# Side-chain preferences at an antibody interface with acylphosphatase

The target was acylphosphatase, a small enzyme that hydrolyses acyl phosphates. The site addressed by the antibody Fv comprised one face of a helix, the loop leading into it, a nearby strand and a proline-containing loop.

Target sequence: MVCKRVIVSGVVQGVFFRDSCRAEAAAQGVAGWVRNLPDGTVEAVFEGTPEAVERMVAWARVGPPAASVNGVAVRDEEPGGRGGFEVRPTP

Starting heavy and light chains: VH: QITLKESGPTLVKPTQTLTLTCTFSGFSVSAPLFQASWIRQPPGKALEWLASISYDDDTFNNPSLKSRLTVTKDTSKNQVVLTMTNMDPVDTATYYCARVGLTRRWERIIDVWGQGTLVTVSS VL: DIQMTQSPSSLSTSVGDRVTITCRASQGIKNSLAWYQQKPGKAPKLLIYAASNLQSGVASRFSGSGSGTDFTFTISSLQPEDVATYFCQQYYGFHFTFGQGTKLEIK

Structure prediction before any mutation:
């Protein structure tokens, strides 16, 4: 089990990025969460098998059809033992 | 059947603030994945997107008009409200509210339009 | 800002003719393009989304193609009720932009 935190930049808010991310995470068996940040980026945490998390990061580089992803910053974290995937409010 | 109806003044003077209300019937503005947009069409010209609001109250404004536009949602009245400051004769247009629907592939599609309301800005 | 350039601005042709309208985006928008029909005094009506997908309830004589920057809208056999203005709209990102429209008339 691995855990990755990502910051997605580009035109990624207002395009259903968070909701499509949750649907993709469910399809891949990935736990964690996703949220909008006030600076216009999207932050997510992905926890699962190395293969499933890698697919989620690859998905995040593309996003839903309306997204224009300019970059995905990735940081490794310790797994927290999460079992589901949620959309969180903007801090 | 989902319908949208714009209401508000049809004549405003230059420098005044325009407030338009969009009332939704047959669909809740509190629904998951709700998004609505305001779009205008000057007579004989192309449509111009003004702003959008999402179910979680995030808003996105046309950068060229950003400081003039405010979009809010009134869930108790099932309404979306546009406020546009410092009106000028060039802002004369038909103003539409619209629902942004979502396909199974996550495409943002304008699938329901209001009837539109003509706003004339004149001395 | 993604600008949409539509051609021609007007078109006059006969019932039964094939109609072709083009739209060019100032940058790549993948297939995030819609086509609308607008009759005078009416709100726009969605005909095609994702460049080529026909909206439910829209006649099969309408079609679209293209991706990236170049898009085409076609009416295979013009009918009298098709007199309207047609325009494209991109929805790549949160900002919607629209073509200036093509006024279609029957000779």
């Amino acid at each position: 089990m691995v855990c990755k935190r990502v910051i997605v930049s580009g035109v990624v808010q207002g395009v259903f990025f968070r909701d499509s991310c949750r649907a993709e995470a469910a399809a891949q068996g990935v736990a964690g969460w996703v949220r909008n940040l006030p600076d216009g980026t999207v932050e997510a945490v992905f926890e699962g098998t190395p293969e499933a998390v890698e697919r989620m990061v690859a998905w995040a580089r593309v996003g839903p059809p309306a997204a224009s992803v300019n970059g995905v910053a990735v940081r490794d974290e310790e797994p927290g033992g999460r079992g589901g995937f949620e959309v969180r409010p903007t801090p | 059947q989902i319908t949208l109806k714009e209401s508000g003044p049809t004549l405003v003077k230059p420098t005044q603030t325009l407030t338009l209300t969009c009332t939704f019937s047959g669909f809740s503005v509190s629904a998951p994945l709700f998004q609505a947009s305001w779009i205008r069409q000057p007579p004989g010209k192309a449509l111009e997107w003004l702003a959008s609001i999402s179910y979680d109250d995030d808003t996105f404004n046309n950068p060229s008009l950003k400081s003039r536009l405010t979009v809010t949602k009134d869930t108790s009245k099932n309404q979306v409200v546009l406020t546009m400051t410092n009106m000028d004769p060039v802002d004369t247009a038909t103003y539409y509210c619209a629902r942004v629907g979502l396909t199974r592939r996550w495409e943002r599609i304008i699938d329901v339009w209001g009837q539109g309301t003509l706003v004339t800005v004149s001395s | 800002d993604i600008q949409m350039t539509q051609s021609p601005s007007s078109l006059s042709t006969s019932v039964g003719d094939r109609v072709t309208i083009t739209c060019r985006a100032s940058q790549g928008i993948k297939n995030s393009l819609a086509w609308y029909q607008q009759k005078p005094g009416k709100a726009p009506k969605l005909l095609i989304y994702a460049a080529s997908n026909l909206q439910s309830g829209v006649a099969s004589r309408f079609s679209g193609s293209g991706s990236g920057t170049d898009f085409t809208f076609t009416i295979s056999s013009l009918q009298p009720e098709d007199v309207a203005t047609y325009f494209c709209q991109q929805y790549y990102g949160f900002h919607f932009t629209f073509g200036q429209g093509t006024k279609l008339e029957i000779k």

Residues were numbered sequentially along each chain. Every structure and binding effect described here was computed rather than measured.

In the starting model, target Phe16 was surrounded by heavy Leu33, Gln35, Leu102, Trp106 and Arg108. Heavy Asp56 and Asp58 formed salt bridges with target Arg18, and light Gly93 made a backbone hydrogen bond to target Ala66. Each mutant was built from and compared with the parent sequence, meaning the best design at that point.

## Heavy CDR3 around target Phe16

Valine in place of heavy Leu102 gave a predicted gain in binding. Both side chains rested against target Phe16, so the contacts alone did not explain the difference. The shorter, less flexible valine may have fitted more easily beside the ring. This mutant became the parent sequence.

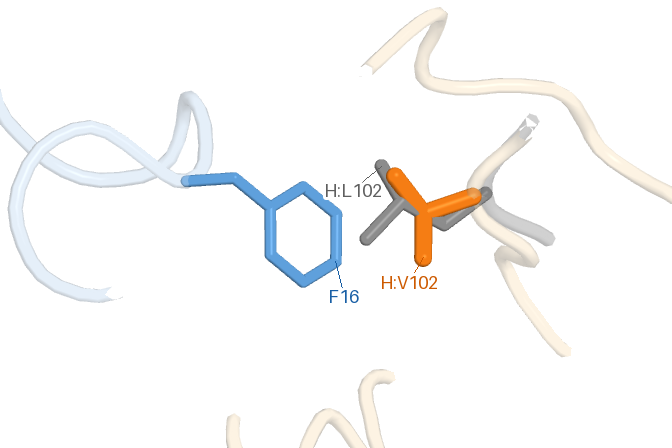
Valine in place of heavy Leu102 beside target Phe16, with the old side chain gray, the new one orange and the target blue. Only one of the repeated predictions is pictured each time, with dashes for its possible hydrogen bonds; the text goes by what most predictions agree on, which may be fewer bonds.

With phenylalanine in place of heavy Trp106, predicted affinity fell sharply. Tryptophan had stretched from target Phe16 to Asp19, Ser20 and Ala23 on the helix, whereas the mutant could not be placed reliably on the target. A single ring was probably too small to cover this surface.

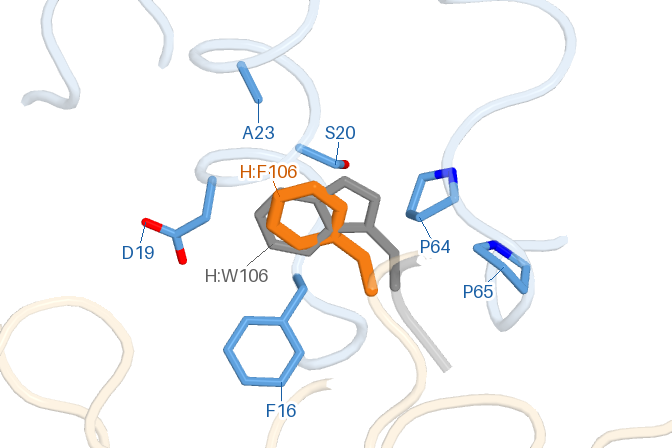
Phenylalanine in place of heavy Trp106, with target Phe16, Asp19, Ser20 and Ala23.

Tyrosine in place of heavy Trp106 also underperformed badly in silico. No dependable binding geometry emerged, suggesting that a hydroxyl on the smaller ring could not reproduce the broad contact of tryptophan's indole with the helix.

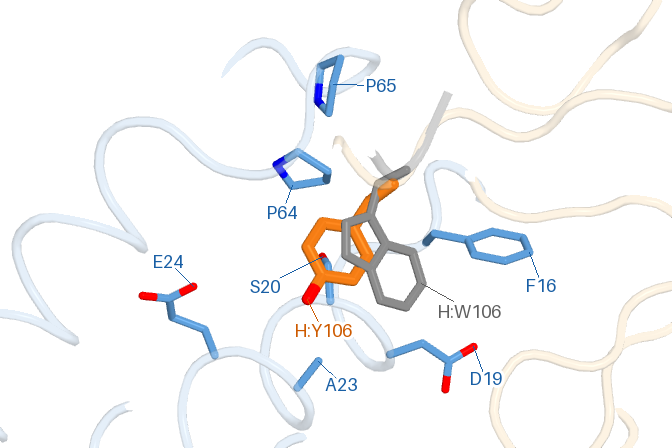
Tyrosine in place of heavy Trp106, with target Phe16, Asp19, Ser20, Ala23 and Glu24.

Histidine in place of heavy Arg108 produced a large predicted loss. Arginine had donated a hydrogen bond to the backbone of target Gly14 and lain against Val15 and Phe16. The mutant's orientation was uncertain, but a rigid, polar ring may have been a poor fit beside these nonpolar target side chains.

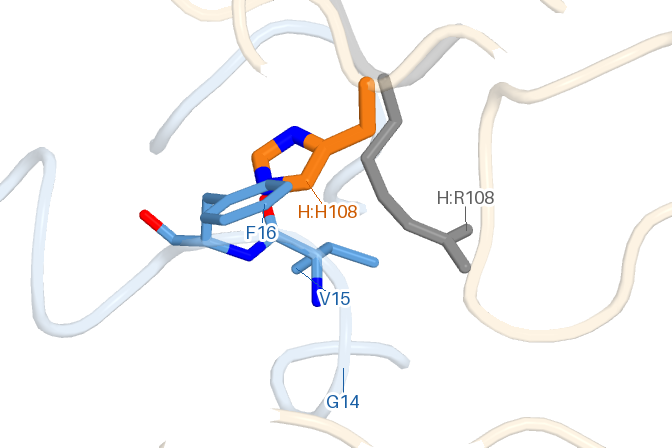
Histidine in place of heavy Arg108, overlaid on the parent pose with target Gly14, Val15 and Phe16.

Glycine in place of heavy Trp106 was predicted to impair binding severely. It removed the whole side chain that had covered target Phe16 and the helix, and left the complex poorly defined. Added loop flexibility may have contributed. The parent sequence still carried only the heavy Val102 edit.

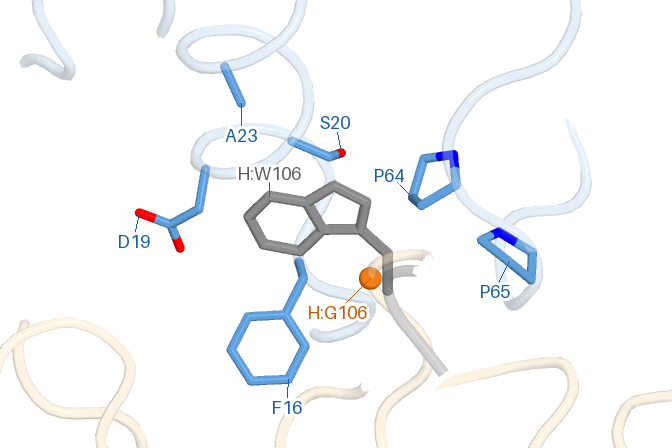
Glycine in place of heavy Trp106, overlaid on the parent pose with target Phe16, Asp19, Ser20 and Ala23.

## Contacts with target Pro65 and Arg18

Leucine in place of light Ser32 greatly improved predicted binding. Serine in this CDR1 position had only grazed target Pro65, while leucine settled against both Pro65 and Ala66. Light Lys30 also gained a hydrogen bond to the backbone of target Pro65. The larger aliphatic group probably buried a nonpolar patch that serine had left exposed. The edit was carried forward.

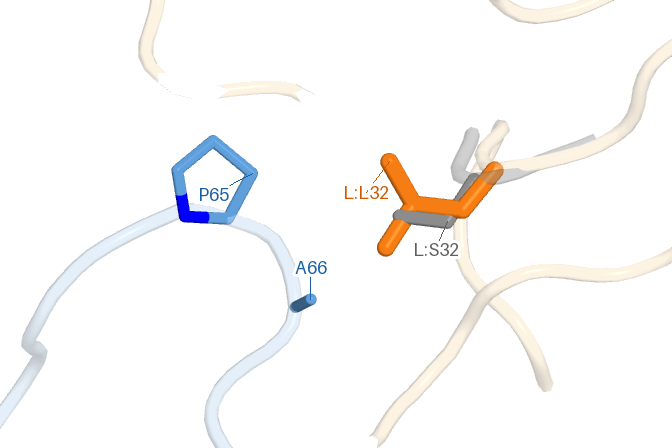
Leucine in place of light Ser32, with target Pro65 and Ala66.

Glutamate in place of heavy Asp56, in CDR2, sharply reduced predicted binding. The salt bridge to target Arg18 persisted, and glutamate also reached target Val87. Elsewhere, heavy Gln35 gained contact with target Phe16, while light Tyr92 lost contact with target Ala66. These changes did not readily explain so large a loss, although the longer side chain may have shifted the fit. Aspartate was retained.

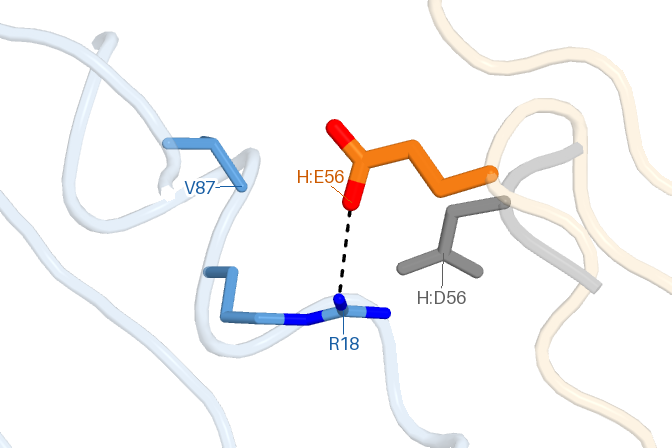
Glutamate in place of heavy Asp56, with target Arg18 and Val87.

The mutant with arginine in place of heavy Glu107 underperformed by a wide margin in silico and was dropped. Glutamate at this CDR3 position had leaned on target Pro65, but arginine made no lasting contact with the target. Because proline is uncharged, the loss may have reflected poorer packing or an indirect effect of charge reversal on the antibody loop.

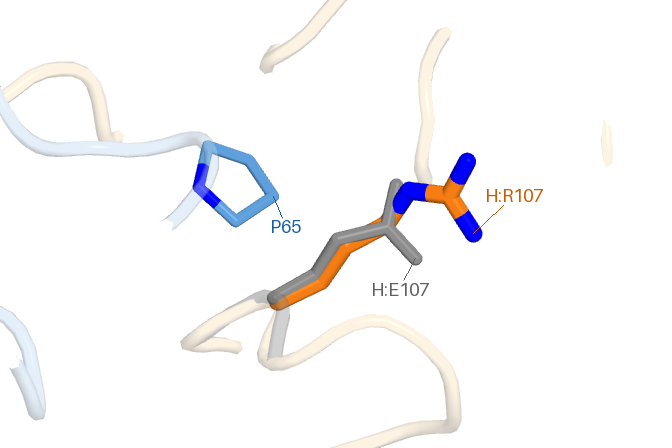
Arginine in place of heavy Glu107, with target Pro65.

## Heavy CDR1 and CDR3 at the start of the helix

Phenylalanine in place of heavy Val102 caused a steep fall in predicted affinity. Valine had sat against target Phe16, whereas the mutant had no well-defined placement. Valine thus ranked above both leucine and phenylalanine, consistent with limited room at this position.

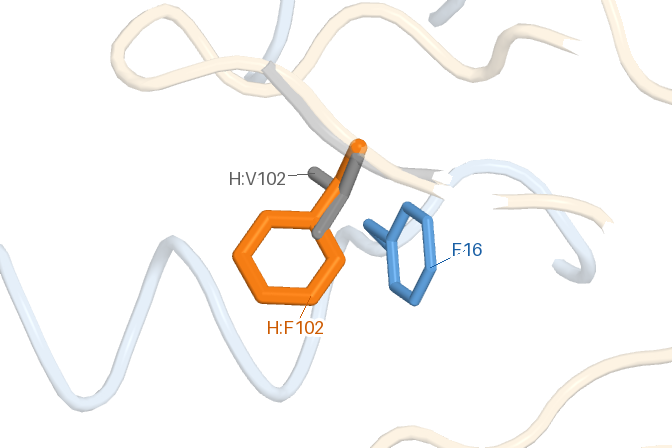
Phenylalanine in place of heavy Val102, with target Phe16.

A double mutant with glycine in place of both heavy Leu33 and heavy Trp106 showed a large predicted loss. Both original side chains had contacted target Phe16 and Asp19, with tryptophan also reaching Ser20, and without them the modelled complex was unreliable. The role of heavy Leu33 remained unresolved, since removing the tryptophan alone had already been very damaging.

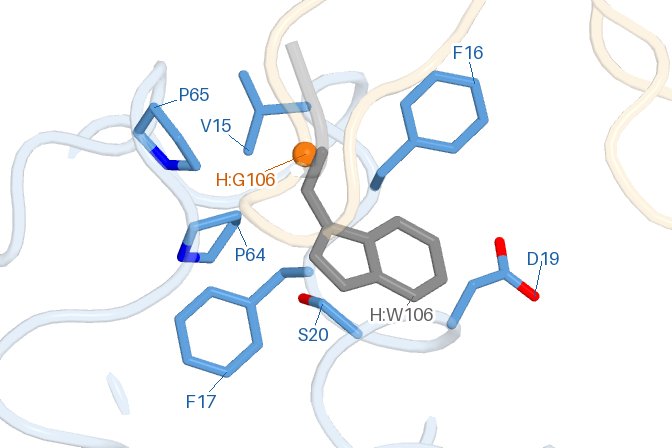
Glycine in place of heavy Trp106 in the double mutant, overlaid on the parent pose with target Phe16, Asp19 and Ser20.

Glycine in place of heavy Trp106 alone, now with light Leu32 present, again greatly reduced predicted binding. With the indole gone from target Phe16, Asp19 and Ser20, no trustworthy arrangement was found. The added light-chain packing apparently could not compensate, and the parent sequence stayed as it was.

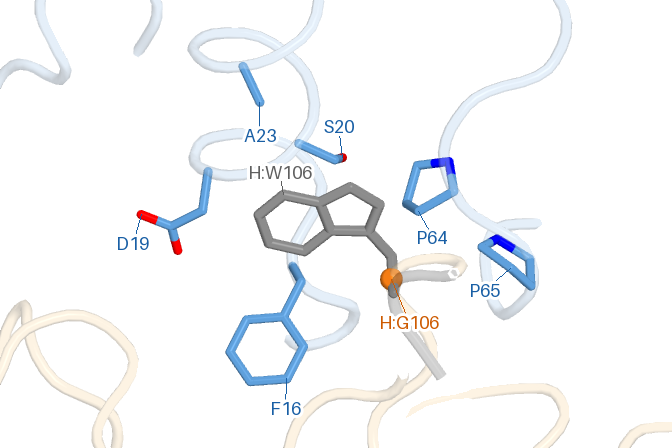
Glycine in place of heavy Trp106, superimposed on the parent pose with target Phe16, Asp19, Ser20 and Pro65.

## Light CDR3 near target Ala66

With asparagine in place of light Tyr91, predicted affinity rose. Each residue made only glancing contact with target Ala66, so local contacts offered no explanation. A hydrogen bond appeared elsewhere, between heavy Asp58 and target Thr90, possibly reflecting a small adjustment in how the Fv sat. The edit entered the parent sequence.

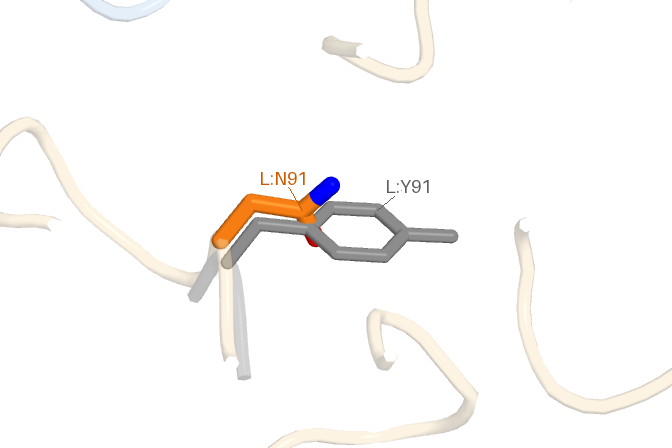
Asparagine in place of light Tyr91, with no target residue near enough to be drawn.

## Heavy-chain packing on target Phe16 and Asp19

Leucine in place of heavy Trp106 was predicted to impair binding strongly. In this parent sequence, tryptophan touched target Phe16, Asp19, Ser20 and Pro65, of which leucine retained only Ser20. Hydrophobic character without the indole's breadth appeared insufficient.

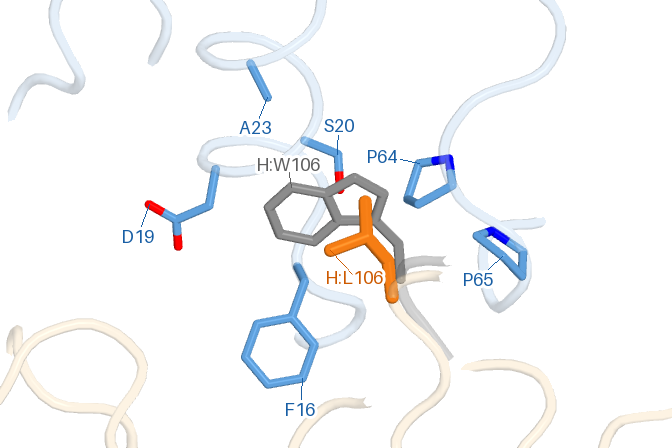
Leucine in place of heavy Trp106, with target Phe16, Asp19, Ser20 and Pro65.

Glycine in place of heavy Trp106, this time alongside light Asn91, once more gave a large predicted loss. Packing against target Phe16, Asp19 and Ser20 disappeared, leaving only a faint contact with Pro65. Tryptophan was kept.

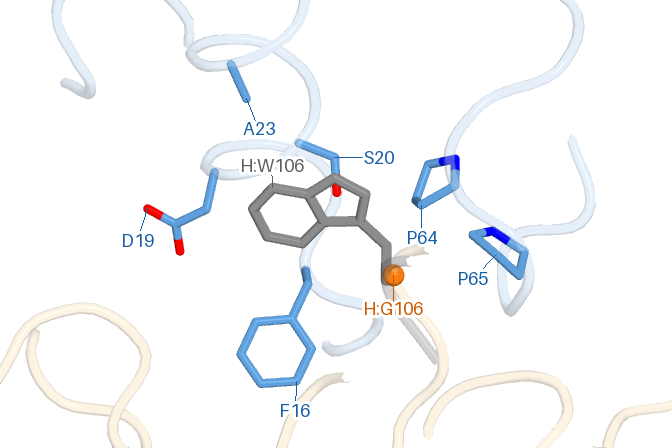
Glycine in place of heavy Trp106, with target Phe16, Asp19, Ser20 and Pro65.

Arginine in place of heavy Leu33, combined with valine in place of heavy Arg108, outperformed the parent sequence in silico. Heavy position 33 kept its contact with target Asp19 but gave up Phe16, while heavy position 108 kept target Phe16 but gave up Val15. Heavy Gln35 gained a hydrogen bond to the backbone of target Gly14, heavy Val100 met target Phe16, and light Phe94 gained contact with target Val11.

The compact valine may have let its neighbours close around target Phe16. Arginine may have complemented the charge of target Asp19, although no salt bridge was modelled. Neither edit was tested alone, so neither could be credited separately, and both were carried forward.

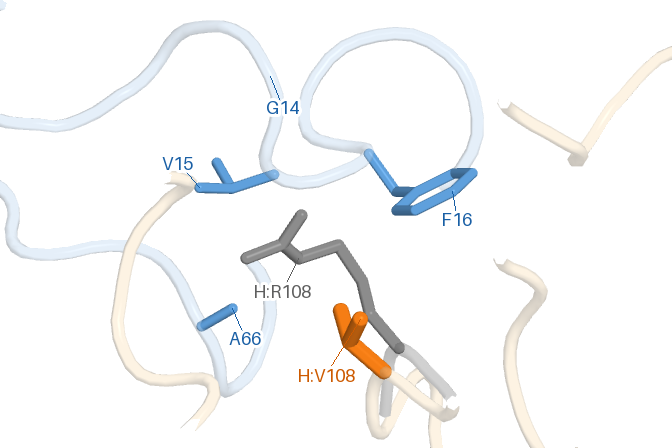
Valine in place of heavy Arg108, with target Gly14, Val15, Phe16 and Ala66.

## The interface as a whole

The best design combined heavy Arg33, Val102 and Val108 with light Leu32 and Asn91. Its predicted binding was greatly improved over the start, and its interface was modelled with confidence.

Final heavy and light chains: VH: QITLKESGPTLVKPTQTLTLTCTFSGFSVSAPRFQASWIRQPPGKALEWLASISYDDDTFNNPSLKSRLTVTKDTSKNQVVLTMTNMDPVDTATYYCARVGVTRRWEVIIDVWGQGTLVTVSS VL: DIQMTQSPSSLSTSVGDRVTITCRASQGIKNLLAWYQQKPGKAPKLLIYAASNLQSGVASRFSGSGSGTDFTFTISSLQPEDVATYFCQQNYGFHFTFGQGTKLEIK

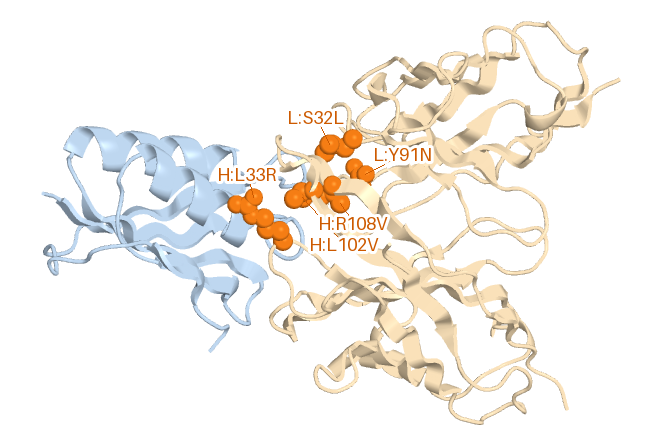
The whole final complex, with the target pale blue, the antibody pale orange and side chains that differ from the start as orange spheres.

The predictions favored enclosing target Phe16 with a broad aromatic side chain and compact aliphatic ones: tryptophan at heavy 106 and valine at heavy 102, supported by heavy Val100. Valine at heavy 108 was favored as a pair with arginine at heavy 33. At target Pro65 and Ala66, the preferred arrangement was a nonpolar leucine at light 32, with glutamate retained at heavy 107. Asparagine was preferred to tyrosine at light 91 despite little direct contact.

Around this core, the best model held target Arg18 with aspartates at heavy 56 and 58. It also used hydrogen bonds from heavy Tyr55 to target Asp19, and from heavy Gln35, light Lys30 and light Gly93 to the target backbone, although these hydrogen-bonding positions were never varied. The predictions argued against shrinking heavy Trp106, placing phenylalanine at heavy 102 or histidine at heavy 108, lengthening heavy Asp56, and putting arginine in place of heavy Glu107.